# Mutations in a nanobody against an immunity 52 family protein

The target was an immunity 52 family protein from Gammaproteobacteria.

Target sequence: MRFEDGGALVAAIPDVKPIVIRVIQLAVELWPELDWCVLAPKDHYLRTKVFKDRQTVGWVGFCPHVLRAGDFPSADQLIDIPKRGTLIVSCPQVMDEGKRADVQRVAEIDIKLAELGYLPLFMN

Starting nanobody, numbered sequentially along the chain: DVQLQESGGGLVQAGGSLRLSCAASGSTLSINLGGWWRQAPGKEREFVARIIYLGFTKLADSVKGRFTISIDSAENTLALQMNRLKPEDTAVYYCFAFARGKYWGQGTQVTVSS

Structure prediction before any mutation:
Amino acid sequence: MRFEDGGALVAAIPDVKPIVIRVIQLAVELWPELDWCVLAPKDHYLRTKVFKDRQTVGWVGFCPHVLRAGDFPSADQLIDIPKRGTLIVSCPQVMDEGKRADVQRVAEIDIKLAELGYLPLFMN
Amino acid sequence: DVQLQESGGGLVQAGGSLRLSCAASGSTLSINLGGWWRQAPGKEREFVARIIYLGFTKLADSVKGRFTISIDSAENTLALQMNRLKPEDTAVYYCFAFARGKYWGQGTQVTVSS
């Protein structure tokens, strides 16, 4: 799942974060075969990913593994999805791929996921 | 199979400088994430520095302000500039890279005499 013209339009919507979290959570719960689901700015996929041929956590991403909060100090939230994995909220607001702090936060989460072996190759 | 090759190690007096380089053997490897770890005799391997191709860096507290890590995407090489070296920096320095998989170099000795 991606959005064009960055996160500026989505960021203007009050309380959009709980809505995005709930939508992704429902998608993960309704589709048992879903291995990875992420919401991120389009330009993040093109220009700001650490690993060009792997997935990314983006702003809000689903990881099919149980995660420990101590491993992810840069994450805003880790939300357990029982029997499925963890929903990761990387930034407290909508990720802005033009903002170095947001990109760095996502990068550090992606690096740690990759170190754990939890960041899959981007197969398509 | 891809291997990383370190160079630039050696003997230097305290306060001196060394520049380590790391290159993929026999081919060009696109380095997305690269770094340096070191191991002193009788100690566990410890983190020194890492960089991603976007320019974000992290350094261990013990080397902050003295070491600089860089990546040359065109040459596909990783470099560690080590300034104001101390005897405590004496170790074997290992390059690592994370691309499609994890790769480690064989190590280069850095010896800092007092």

Every structure and binding outcome described here was computed, and none was measured.

## Design 1: Y53H and F98W

With Y53H in CDR2 and F98W in CDR3, computed binding went up. His53 kept the tyrosine's hydrogen bond to the backbone of target Lys49 and added one to the backbone of target Val50. Trp98 still lay against target Phe51 and Ala114, and its larger ring also reached Glu115, although binder Leu33 lost contact with target Phe51. Either mutation could explain the gain, and both were carried forward in the current lead.

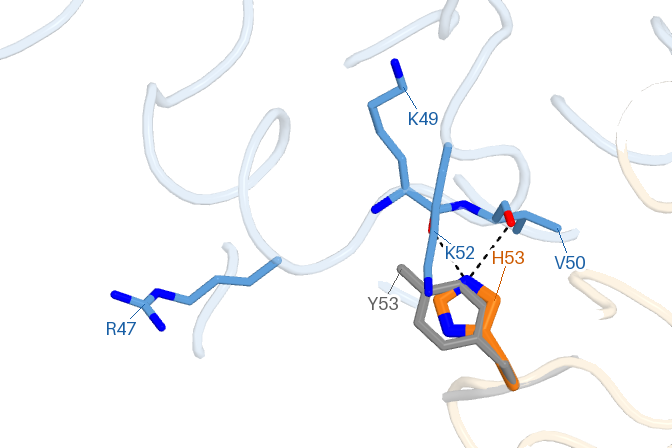
Y53H beside target Arg47, Lys49, Val50 and Lys52, with the old side chain gray, the new one orange and target residues blue. These views use one predicted model apiece and draw its polar contacts as dashes; a bond that most other predictions lack is treated as absent in the text.

## Design 2: R50L

R50L, in CDR2, sent computed binding sharply down. Binder Arg50 had formed a salt bridge with target Glu108, and the leucine variant could not be placed reliably on the target. An uncharged side chain cannot replace that pairing, which probably explains the loss.

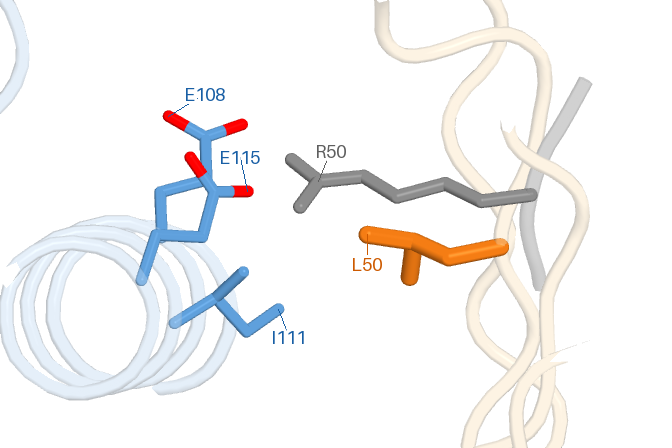
R50L with target Glu108, Ile111 and Glu115.

## Design 3: L33M and G34A

Computed binding rose with the CDR1 mutations L33M and G34A. Met33 rested on target Ile111, as leucine had, and binder Asn32 gained contact with target Val50. Position 34 made no steady contact before or after. Flexible methionine may have fitted better, or alanine may have steadied the loop, but their effects were not separated. This design became the current lead.

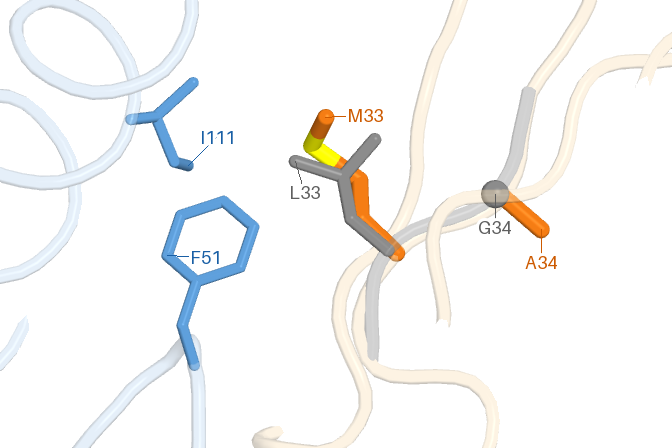
L33M and G34A with target Phe51 and Ile111.

## Design 4: L54M and F56R

Combining L54M and F56R in CDR2 lowered computed binding greatly. Binder Leu54 had touched target Thr48, while binder Phe56 had lain along a target helix at Arg100, Val103 and Gln104. The variant had no dependable binding orientation. Placing a positive charge near target Arg100 was a plausible cause, although Met54 may have contributed.

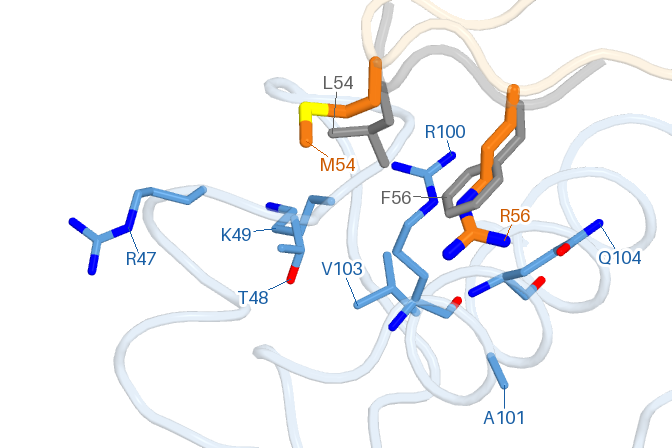
L54M and F56R laid onto the earlier design's pose, near target Thr48, Arg100, Val103 and Gln104.

## Design 5: H53P and W98F

After H53P and the reversion W98F, computed binding went down. Proline, which cannot donate hydrogen bonds, lost the histidine's bonds to the backbone of target Lys49 and Val50. Phe98 kept target Phe51 and Ala114 but touched Arg54 instead of Glu115. New contacts from binder Arg50 to target Ile111, and from the backbone of binder Arg100 to target Arg54, apparently did not compensate.

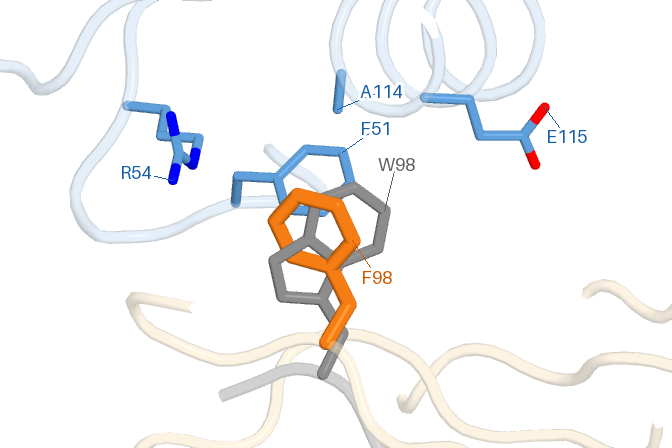
W98F with target Phe51, Arg54, Ala114 and Glu115.

## Design 6: I52T and F56P

The CDR2 pair I52T and F56P left computed binding essentially unchanged. Thr52 preserved the isoleucine's contact with target Val50, whereas Pro56 gave up the aromatic ring's packing and only grazed target Gln104. Binder Leu29 and Asn32 gained hydrogen bonds with target Lys52, and binder Arg50 met target Ile111. Gains and losses may have cancelled, and the current lead was retained.

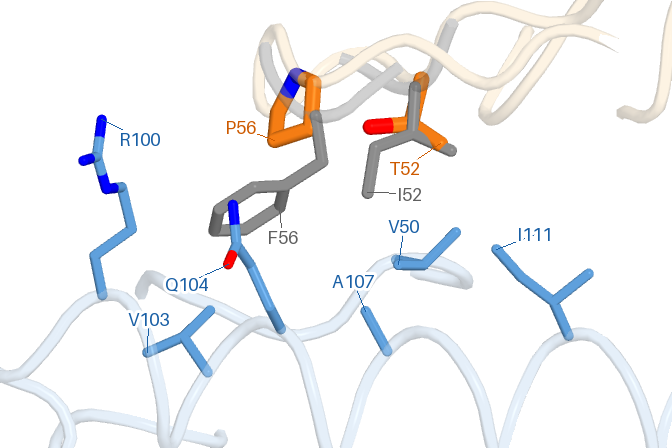
I52T and F56P with target Val50, Arg100, Val103, Gln104, Ala107 and Ile111.

## Design 7: L54G and F56H

Computed binding fell steeply with L54G and F56H. No well-defined complex was predicted. Glycine removed the side chain that had met target Thr48, and histidine offered the helix around target Val103 a smaller, more polar ring. Either loss of hydrophobic surface could have been responsible.

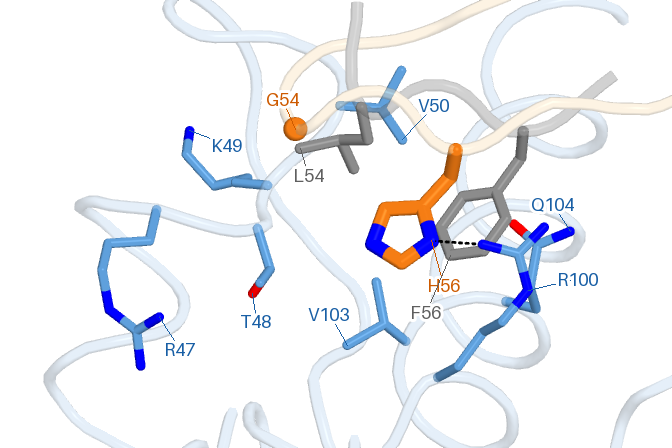
L54G and F56H near target Thr48, Val50, Arg100, Val103 and Gln104.

## Design 8: H53Q and W98Y

H53Q with W98Y drove computed binding far down. Gln53 hydrogen-bonded to target Lys52, giving up the histidine's bonds to the backbone of target Lys49 and Val50. Tyr98 kept target Phe51 and Ala114 and bonded to the latter's backbone, but lost Glu115. The backbone of binder Arg100 also gained a hydrogen bond to target Arg54. The new bonds seemed poor substitutes for the old contacts, though this hardly explains the size of the drop.

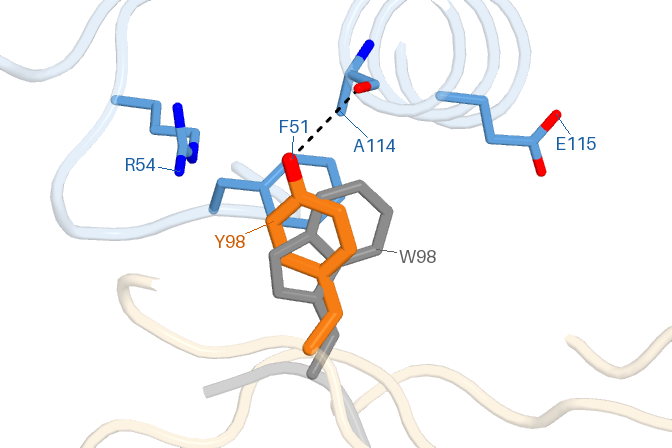
W98Y with target Phe51, Arg54, Ala114 and Glu115.

## Design 9: F56P

On its own, F56P caused a large fall in computed binding. Without the ring that had covered target Arg100, Val103 and Gln104, the nanobody found no convincing placement, and proline may also have distorted its backbone. The contrast with design 6 suggested that Thr52 had offset the damage there.

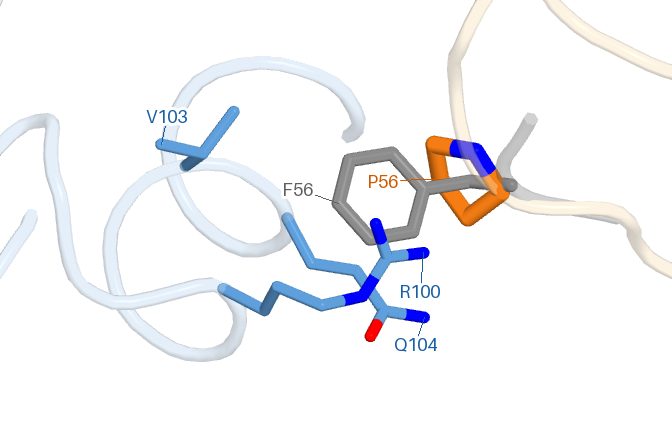
F56P laid onto the earlier design's pose, with target Arg100, Val103 and Gln104.

## Design 10: I52T

On its own, I52T raised computed binding. Threonine touched target Val50 as isoleucine had, and binder Phe56 extended its packing to target Ala107. The smaller, still branched side chain may have let that ring settle closer to the helix. I52T was carried forward in the current lead.

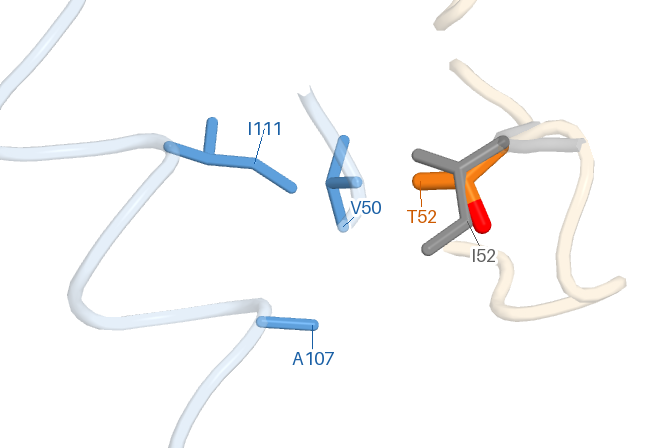
I52T with target Val50, Ala107 and Ile111.

## Design 11: T52K and F56Y

When T52K and F56Y were combined, computed binding dropped sharply. The predicted placement became unreliable. Lysine put a long, charged side chain where threonine had fitted against hydrophobic target Val50, and tyrosine added a hydroxyl to the ring facing target Val103 and Ala107. Either could have disturbed the fit.

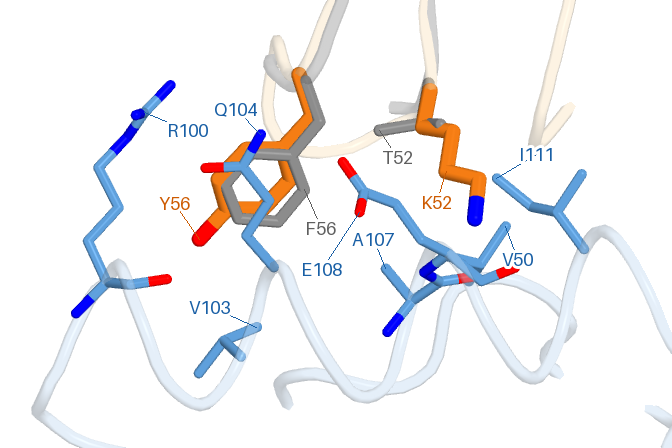
T52K and F56Y laid onto the earlier design's pose, near target Val50, Arg100, Val103, Gln104 and Ala107.

## Design 12: H53T and W98R

Computed binding declined with H53T and W98R. The short Thr53 lost the hydrogen bonds to the target backbone and merely brushed target Lys52. Arg98 gave up the tryptophan's packing on target Phe51, Ala114 and Glu115 and sat near target Arg54, where repulsion was likely. Binder Arg100 also lost its salt bridge to target Asp53. A new hydrogen bond from binder Asn32 to the backbone of target Val50, and contact between binder Met33 and target Phe51, were apparently insufficient.

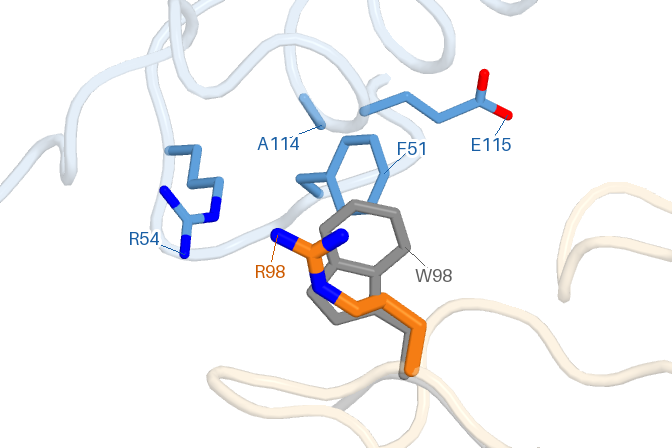
W98R with target Phe51, Arg54, Ala114 and Glu115.

## Design 13: F56R

F56R alone took computed binding far below that of the current lead. The phenylalanine had contacted target Arg100, Val103, Gln104 and Ala107, and with arginine no trustworthy complex emerged. This partly hydrophobic patch already carries a positive charge and probably accommodates another poorly, consistent with design 4.

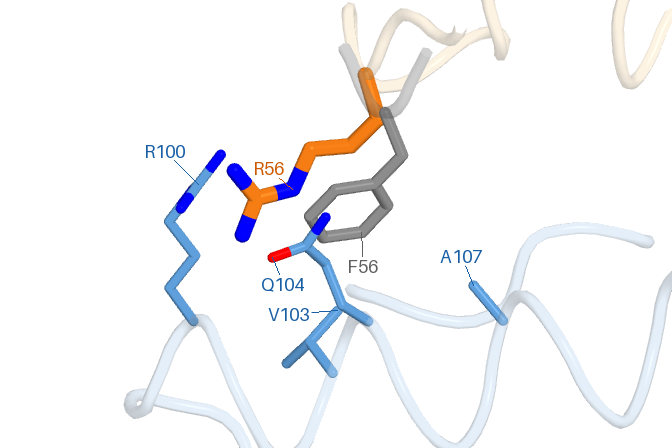
F56R with target Arg100, Val103, Gln104 and Ala107.

## Design 14: M33T

With M33T in CDR1, computed binding went down. Thr33 still touched target Ile111, and binder Arg50 gained contact with that residue too, so the contacts did not explain the decline. The shorter, more polar threonine may have covered the isoleucine less effectively.

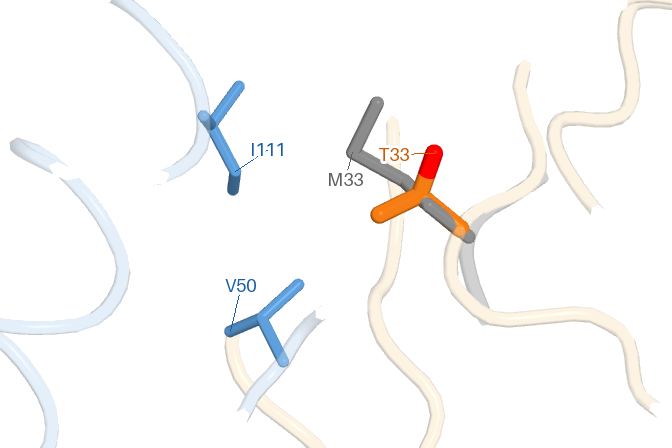
M33T with target Val50 and Ile111.

## Design 15: F56Y

The single mutation F56Y reduced computed binding. Tyr56 kept target Arg100 and Val103 but lost Gln104 and Ala107, and binder Leu54 no longer touched target Val50. Binder Leu29 gained a backbone hydrogen bond to target Lys52, and binder Arg50 reached target Ile111. The hydroxyl may have displaced the ring. The larger drop in design 11 suggested that Lys52 had done additional harm.

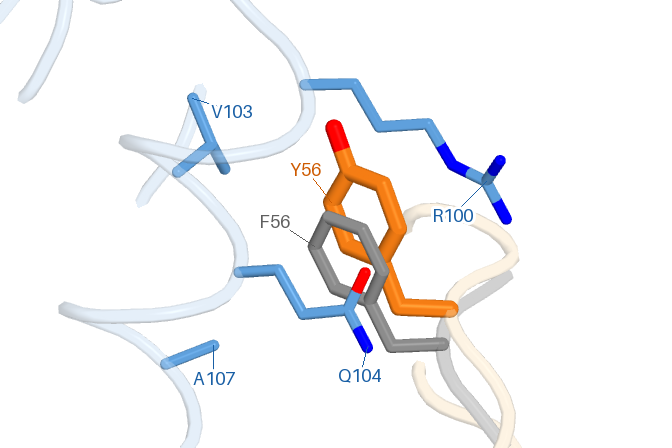
F56Y with target Arg100, Val103, Gln104 and Ala107.

## Design 16: F56G

Computed binding decreased with F56G. Glycine made no lasting contact with the target helix that phenylalanine had covered, which probably accounts for the loss. In the same background, removing the side chain cost less than introducing arginine, suggesting that arginine carried a penalty beyond the missing ring.

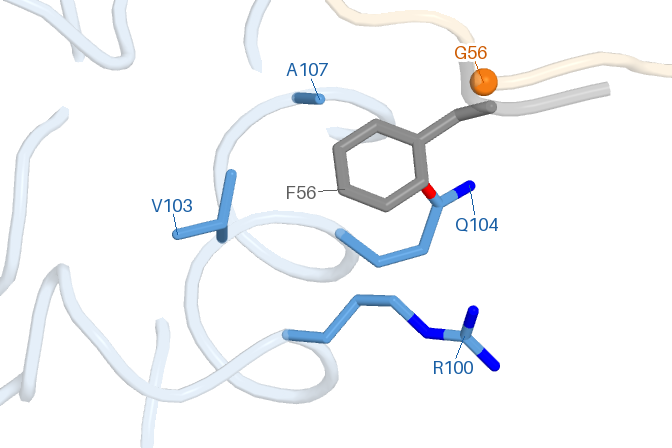
F56G with target Arg100, Val103, Gln104 and Ala107.

## L33M, G34A, I52T, Y53H and F98W together

Design 10 was the best overall. It combined L33M, G34A, I52T, Y53H and F98W, and had a confidently predicted interface and computed binding far above that of the starting nanobody.

Final sequence: DVQLQESGGGLVQAGGSLRLSCAASGSTLSINMAGWWRQAPGKEREFVARITHLGFTKLADSVKGRFTISIDSAENTLALQMNRLKPEDTAVYYCFAWARGKYWGQGTQVTVSS

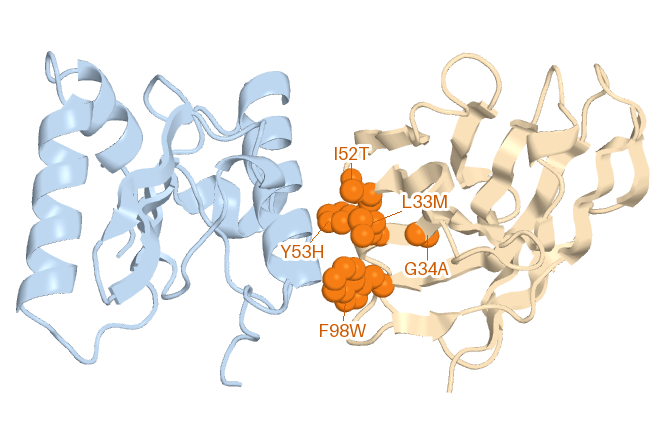
The whole final complex, with the target pale blue, the binder pale orange and side chains that differ from the start as orange spheres.

The predictions favored hydrophobic side chains against the target's helices: binder Phe56 on target Arg100, Val103, Gln104 and Ala107, binder Met33 on target Ile111, and binder Trp98 spanning target Ala114, Glu115 and the loop residue Phe51. Along that target loop, they favored a compact binder Thr52 against target Val50 and binder His53 hydrogen-bonded to the backbone of target Lys49 and Val50. Binder Asn32 and Leu54 added packing there, and binder Arg100 paired with target Asp53. Positions 34, 53, 54 and 98 were never changed alone, so their individual preferences remained less certain.

The predictions disfavored replacing binder Arg50 with leucine, although its salt bridge was not among the final contacts. They also disfavored threonine at binder position 33 and, on evidence from paired mutations, lysine at 52, arginine at 98 and loss of the backbone hydrogen bonds made by His53. Most clearly, they favored keeping phenylalanine at 56, where proline, arginine, glycine and even tyrosine each lowered computed binding when introduced alone.